A tryptophan in a short helix is the most distinctive residue of this site, with other aromatic side chains and a polar loop nearby. The target is an S24 family peptidase from an unclassified Nonomuraea, possibly just one domain of it, and the binder is a nanobody. All structures and effects here come from computation, so real binding may differ.

Target sequence: MRVRVEGDSMRPGLLPGDWLLVRRSVPIRPGDVVVARLPGDPSRLIVKRAAWQGEDGWWLESDNQRASGRRDSWDFGPVTDVVGRVVLRYWPPRCHSPRRHSSRGHSPRRRAR

Starting nanobody: QVQLQESGGGLVQAGGSLRLSCAASGSLSGLNNAGWYRQAPGKLRELVAAIIKDGKTGYADSVKGRFTISRDNAKNTVYLQMNSLKAEDTAVYYCNAREREGDYTVMYWGQGTQVTVSS

Predicted starting complex, target first:
């Protein structure tokens, strides 16, 4: 499964416009970057870091806590509908990650926030 | 402004219990989103328990089943009940509260309270 990053919630490691390879239906471990379905709107995908697993699902967190308009488990609690684990950011190429250079994504389907 | 004050830390034997308290004062009318973090010497601060506005909770695997976060809105206080304590639980414990202000998450931190678990 391929997903394009939209928004700033996973900066500085993931930037808007990054393409991710996601492996579905695999074990998730604390510290993994995952794609999940947004609670209350399963047509929307989110990209977050899995912190812990509880009985009610995974506690997911944004890497960038200053990200505008981005919600995580601090807003909606544990998440059960984890689609898969991000295994690679494969596009675009980089020499190193710019921390302050970003554009907000506005790409269509298979996007995660 | 919001001020957070932790209490309840101390020295306890392994297998023992402690209850930490975090009292909020100032303009915060309630502890809607709060968490307990801990930091052992030479380690990064880690979130161990969280409670959000609707009462949902989350726990780190290392404390699940032993620690319970709870909230008393009438007292503007959040608690961490720590049972079956282990030496690895030795750390400074910090209370954290969070608010959404427009596009930002504003965080408030307590000073910390030391928990020492002896074997």
């Amino acid at each position: 499964m391929r997903v394009r990053v939209e928004g700033d919630s996973m900066r500085p490691g993931l930037l808007p416009g990054d393409w991710l390879l996601v492996r579905r239906s695999v074990p998730i471990r604390p510290g993994d970057v995952v794609v999940a379905r947004l609670p209350g709107d399963p047509s929307r995908l989110i990209v977050k870091r899995a912190a812990w697993q509880g009985e009610d699902g995974w506690w997911l967190e944004s890497d960038n806590q200053r990200a505008s308009g981005r919600r995580d488990s601090w807003d909606f609690g544990p998440v059960t509908d984890v689609v898969g684990r991000v295994v690679l950011r494969y596009w675009p190429p980089r020499c190193h990650s710019p921390r302050r250079h970003s554009s907000r994504g506005h790409s269509p389907r298979r996007r995660a926030r | 402004q919001v001020q957070l004050q932790e209490s309840g830390g101390g020295l306890v034997q392994a297998g023992g219990s402690l209850r930490l308290s975090c009292a909020a004062s100032g303009s915060l009318s309630g502890l809607n989103n709060a968490g307990w973090y801990r930091q052992a010497p030479g380690k990064l601060r880690e979130l161990v328990a969280a409670i959000i506005k609707d009462g949902k909770t989350g726990y780190a695997d290392s404390v699940k089943g032993r620690f319970t976060i709870s909230r008393d809105n009438a007292k503007n206080t959040v608690y961490l009940q720590m049972n079956s304590l282990k030496a690895e639980d030795t750390a400074v414990y910090y209370c954290n509260a969070r608010e959404r202000e427009g596009d930002y998450t504003v965080m408030y931190w307590g000073q910390g309270t030391q928990v020492t678990v002896s074997s």

Numbering runs sequentially along each chain, without an antibody scheme. At the start, the nanobody's Leu47, Ala50, Ile52 and Arg98 surround that tryptophan, the target's Trp74. The nanobody's framework and CDR2 also cover the target's Trp52, Trp59 and Phe76, while CDR3 follows the target loop from Gln65 to Arg70. Every mutation is made in the nanobody and compared with the baseline, the best design so far.

T105V, in CDR3, leaves predicted binding about the same. Thr105 only grazes the target's Gln65, and valine does likewise. The mutation trades a hydroxyl for a methyl group of similar size, and neither appears to contribute much here. The starting design remains the baseline.

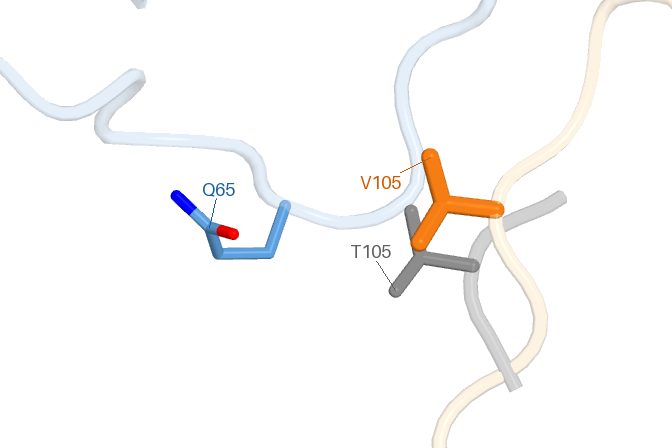
T105V near the target's Gln65, with the old side chain in gray, the new one in orange and target residues in blue. Throughout, dashed lines are the polar contacts of just the one model drawn; the text follows the consensus of the predictions, so the two can differ.

D103E, also in CDR3, makes no appreciable difference to predicted affinity. Asp103 rests against the target's Ser68 and hydrogen bonds to it. The longer glutamate gives up those contacts and forms a backbone-to-backbone hydrogen bond with the target's Gly69. The exchange appears to be an even one, and Asp103 stays.

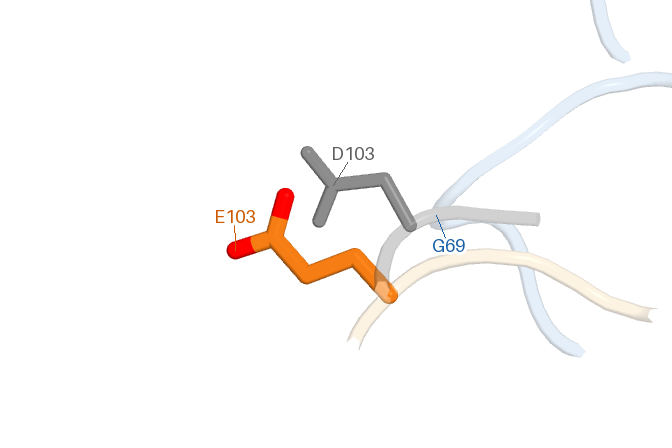
D103E and the target's Gly69, with the old binder laid onto the new pose.

With R98Y, predicted binding is weaker. In the baseline, this CDR3 arginine lies against the target's Trp74 and hydrogen bonds to the target's Gln65. The tyrosine mutant cannot be placed reliably, so its contacts are unknown. A rigid ring may be a poor substitute for a flexible chain with a polar tip. The mutation is dropped.

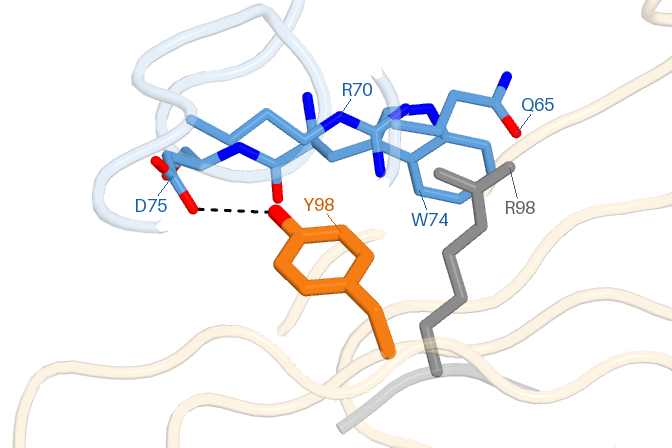
R98Y with the target's Gln65, Arg70, Trp74 and Asp75.

The CDR1 mutation N33F is predicted to diminish binding. Asn33 is marginally in contact with the target's Trp74, and phenylalanine packs against it properly. The nanobody's Thr105 also reaches Trp74, and its Ile52 reaches the target's Trp59. However, nanobody Leu47 and Ala50 lose Trp74, and Ala60 loses the target's Trp52. The added ring seems to displace better packing than it supplies, so Asn33 is retained.

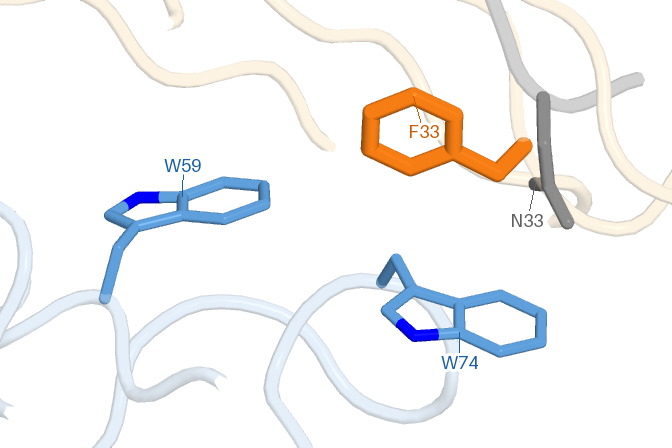
N33F beside the target's Trp59 and Trp74.

Predicted affinity holds steady with Y59F, in CDR2. Tyr59 merely brushes the target's Trp52, whereas Phe59 hydrogen bonds to it through the backbone. Elsewhere, the nanobody's Ile52 slips off the target's Phe76. The tyrosine hydroxyl looks dispensable, but removing it brings no net gain and the baseline stands.

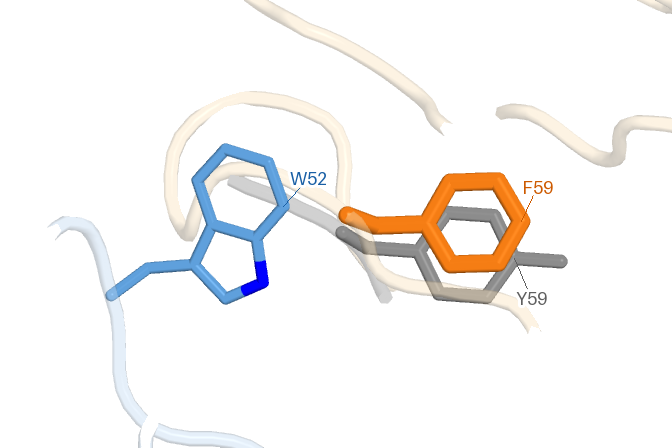
Y59F next to the target's Trp52.

D103N has essentially no effect on predicted binding. Like glutamate, asparagine replaces the aspartate's contacts to the target's Ser68 with a backbone hydrogen bond to the target's Gly69. Since both a longer side chain and a neutral one are tolerated, the position probably depends little on the exact length or charge of a polar residue. The mutation is not kept.

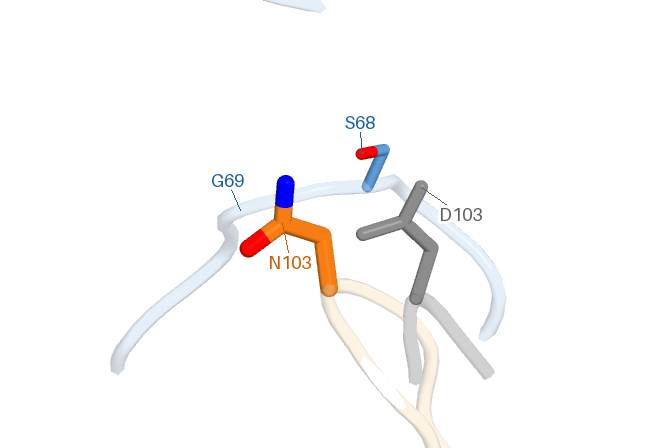
D103N with the target's Ser68 and Gly69.

Y59V increases predicted affinity. Valine, like the tyrosine before it, makes only glancing contact with the target's Trp52, so the contacts do not explain the gain. Valine's branched side chain favors an extended backbone and might steady this stretch of CDR2 in a way that phenylalanine does not, though that is conjecture. This mutant becomes the baseline.

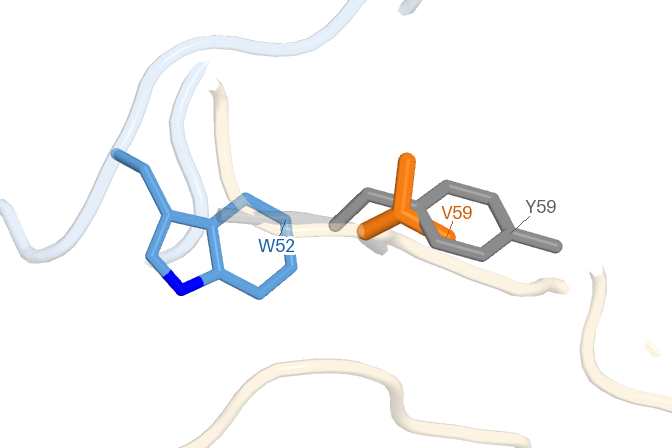
Y59V next to the target's Trp52.

Predicted binding is weaker for the CDR2 mutant I52F. The nanobody's Ile52 fits against the target's Trp74 and Phe76, while phenylalanine lies against the target's Trp59 instead. Nanobody Lys56 loses its hydrogen bond to the Phe76 backbone, and Asp103 leaves the target's Ser68. New hydrogen bonds, from nanobody Asn33 to the Trp74 backbone and from Tyr37 to the target's Glu61, do not compensate. The ring is probably too bulky for the space, and Ile52 stays.

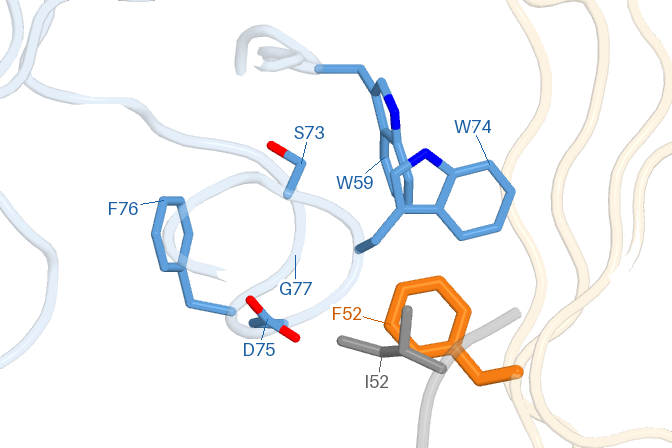
I52F with the target's Trp59 and the stretch from Ser73 to Gly77.

I52N sharply decreases predicted affinity. The mutant has no dependable modelled placement to set beside isoleucine's fit with the target's Trp74 and Phe76. Asparagine is close to isoleucine in size but polar, which suggests that these aromatic residues need a hydrophobic partner as well as one that fits. The baseline is unchanged.

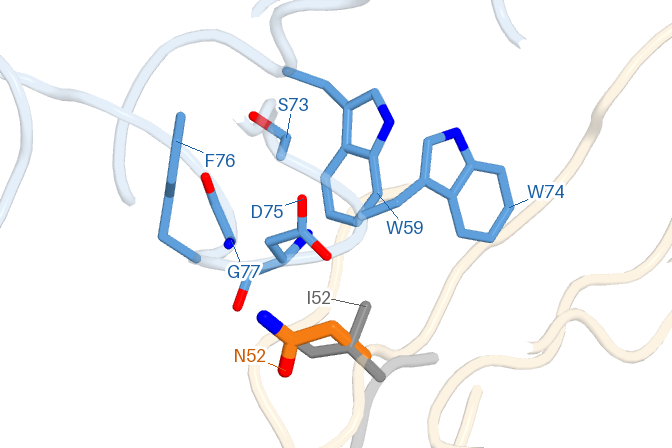
I52N with the target's Trp59 and the stretch from Ser73 to Gly77.

For A34E, in CDR1, predicted binding is much as before. Both alanine and glutamate sit at the fringe of the target's Trp74. The neighboring Asn33 now packs against Trp74 and hydrogen bonds to its backbone, and nanobody Asp103 settles against the target's Gly69. These additions bring no net benefit, perhaps because accommodating a charge here has a cost. The mutation is set aside.

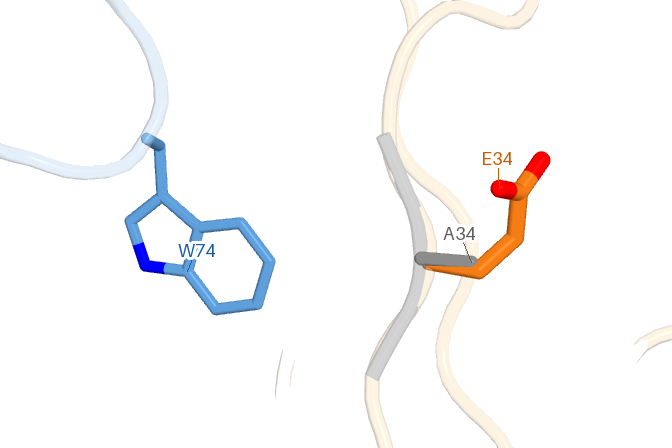
A34E near the target's Trp74.

R98E is predicted to diminish binding greatly. In the current baseline, Arg98 still engages the target's Gln65 and Trp74, but it also sits close to the like charge of the target's Arg70. Reversing the charge could in principle relieve that repulsion, yet the glutamate mutant has no trustworthy pose. What arginine offers, possibly including a cation–π attraction to the tryptophan, seems to outweigh the repulsion. Arg98 stays.

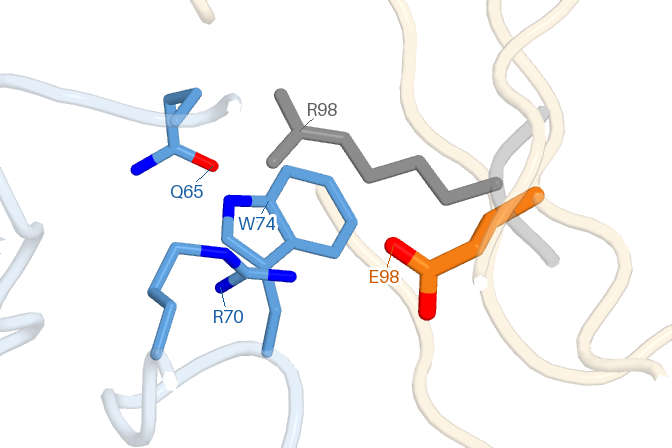
R98E laid onto the earlier design's pose, with the target's Gln65, Arg70 and Trp74.

With G58L, in CDR2, predicted affinity decreases. Gly58 hardly reaches the target's Trp52 and Trp59, while leucine presses against both and extends to the target's Gly54 and Pro78. The nanobody's Ile52 also gains contact with Trp59, but its Asp103 loses the target's Ser68 and its Arg98 moves away from the target's Arg70. Leucine may overfill the gap and shift the whole nanobody. It is not carried forward.

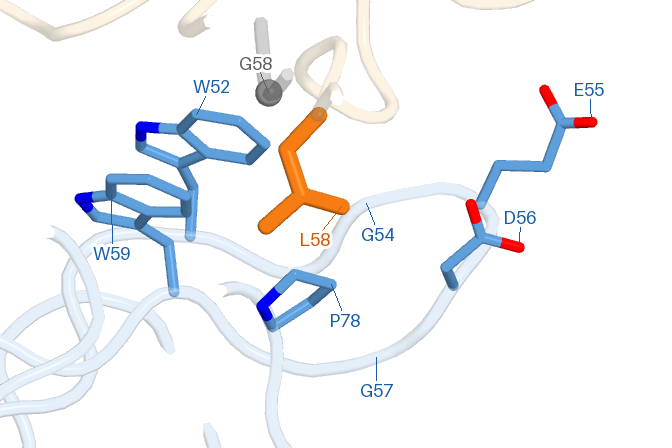
G58L among the target's Trp52, Gly54, Trp59 and Pro78.

I52W gives weaker predicted binding. As with phenylalanine, the new ring trades the target's Trp74 and Phe76 for its Trp59, and the nanobody loses the contacts of Lys56 with Phe76 and of Asp103 with Ser68. Nanobody Asn33 and Tyr37 pick up Trp74, and Tyr37 hydrogen bonds to the target's Glu61. The similar rearrangement with both aromatics supports the idea that this position has limited room. Isoleucine is retained.

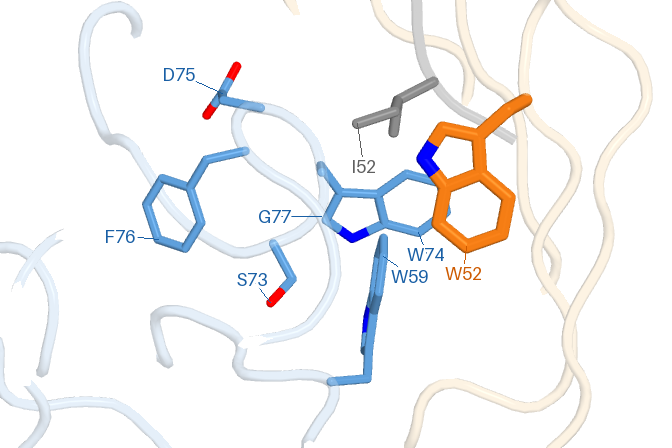
I52W with the target's Trp59 and the stretch from Ser73 to Gly77.

R98F lowers predicted affinity. Phenylalanine keeps arginine's packing against the target's Trp74 but cannot hydrogen bond to the target's Gln65. Farther along CDR3, Arg100 loses its hydrogen bond to the backbone of the target's Arg70, and Asp103 separates from the target's Ser68 and Gly69. Arg98 may therefore help hold the rest of CDR3 against the target loop, and it remains in the baseline.

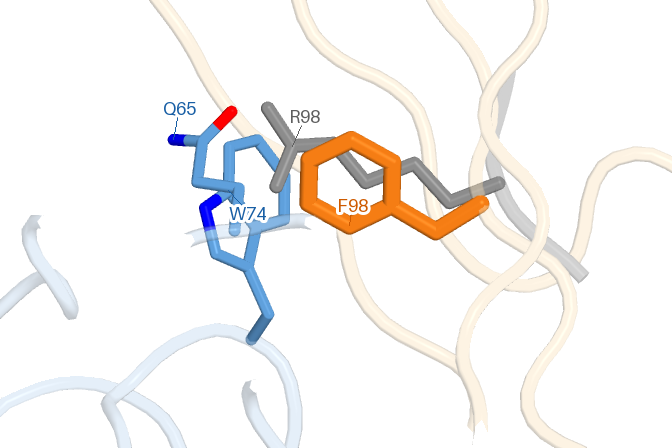
R98F with the target's Gln65 and Trp74.

Predicted binding is much weaker with R98G. Glycine makes no lasting contact with the target, giving up both Gln65 and Trp74, and the nanobody's Arg100 and Asp103 lose the same contacts as in the phenylalanine mutant. Nanobody Asn33 and Tyr37 move in on Trp74 without repairing the damage. The larger drop suggests that side-chain packing at this position has value of its own. The mutant is discarded.

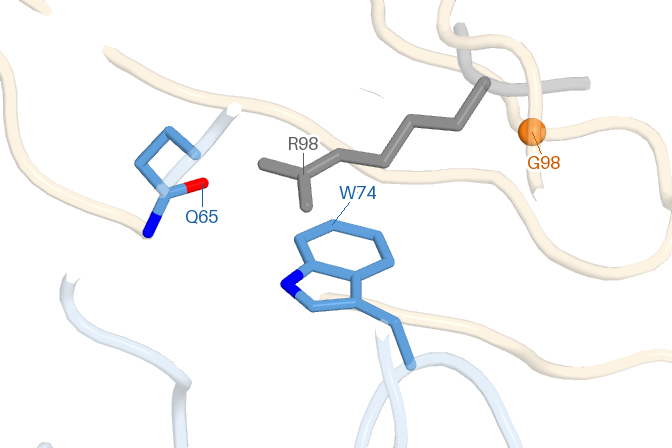
R98G with the target's Gln65 and Trp74.

G58S is predicted to boost binding. Where glycine left the target's Trp52 and Trp59 almost untouched, serine nestles against both and hydrogen bonds to Trp52. The nanobody's Ile52 loses contact with the target's Phe76, but the balance is favorable. Unlike leucine, serine seems small enough to fill the gap without crowding it, and it adds a polar interaction. Ser58 joins Val59 in the new baseline.

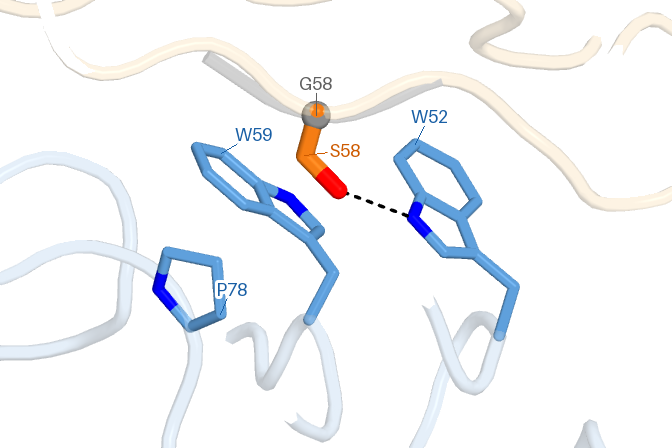
G58S with the target's Trp52, Trp59 and Pro78.

Predicted affinity increases with A34V. Valine, like alanine, only skims the target's Trp74, but the nanobody's Ile52 regains its packing against the target's Phe76. The benefit is thus probably indirect. A compact hydrophobic residue may brace the neighboring CDR2 in a way that glutamate, tried on an earlier baseline, does not. Val34 is carried forward.

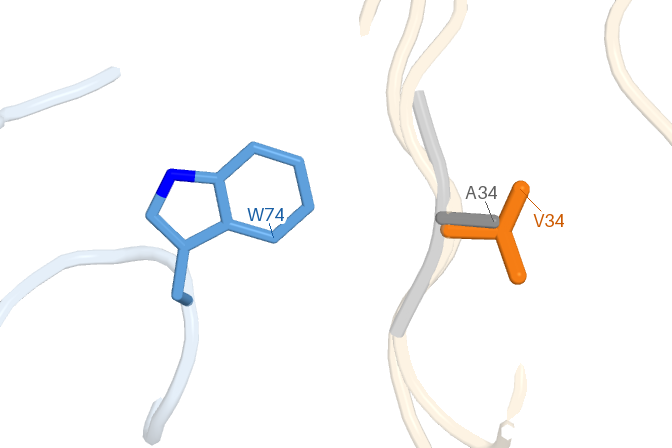
A34V near the target's Trp74.

R98M, made on this updated baseline, weakens predicted binding. Methionine is long and flexible and still lies against the target's Trp74, but the hydrogen bond to the target's Gln65 is gone. Nanobody Asp103 loses its backbone bond to the target's Gly69, and Tyr104 comes off the target's Ser68. As with phenylalanine, hydrophobic packing appears to replace only part of what arginine does. The baseline keeps Arg98.

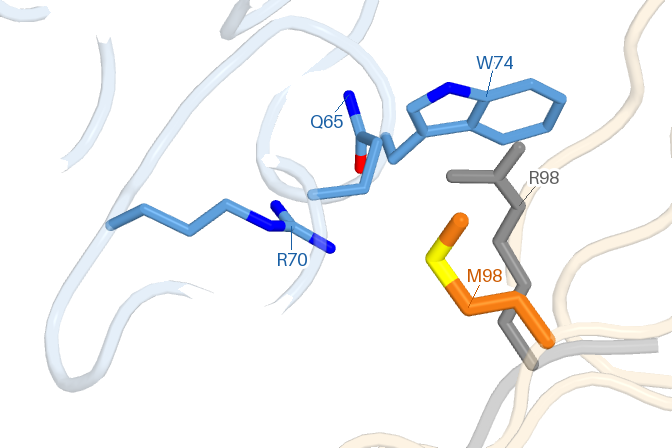
R98M with the target's Gln65, Arg70 and Trp74.

The best design carries A34V, G58S and Y59V. Its predicted binding is much stronger than that of the starting nanobody, and its interface is modelled with confidence.

Final nanobody: QVQLQESGGGLVQAGGSLRLSCAASGSLSGLNNVGWYRQAPGKLRELVAAIIKDGKTSVADSVKGRFTISRDNAKNTVYLQMNSLKAEDTAVYYCNAREREGDYTVMYWGQGTQVTVSS

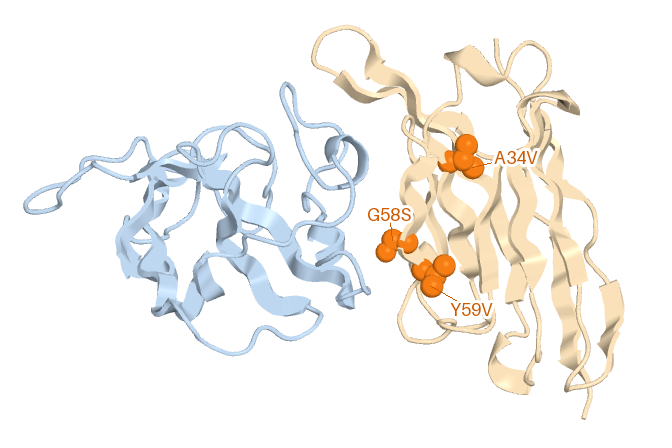
The whole final complex, with the target in pale blue, the binder in pale orange and side chains that differ from the start as orange spheres.

For the target's aromatic patch of Trp52, Trp59, Trp74 and Phe76, the predictions favor small or aliphatic partners. The nanobody's Leu47, Ala50, Ile52 and Ala60 supply this surface, with Lys56 hydrogen bonding to the Phe76 backbone. Nanobody position 52 does best with isoleucine, and position 58 with a small serine that can hydrogen bond to the target's Trp52. Valine is favored at nanobody positions 34 and 59, although neither side chain makes much direct contact.

For the target's polar loop, the predictions favor arginine at nanobody position 98, bridging Trp74 and Gln65. In the final model, nanobody Arg100 hydrogen bonds to the backbone of the target's Arg70 and forms a salt bridge with the target's Asp75, while Asp103, Tyr104, Thr105 and Met107 line the loop. Positions 103 and 105 tolerate the conservative mutations tried.

The changes to avoid, on these predictions, are replacing the nanobody's Arg98, putting a polar or aromatic residue at its position 52, and adding bulk at its positions 33 and 58. Around these tryptophans, a side chain that fits the existing space is expected to serve better than a larger one that makes new contacts at its neighbors' expense.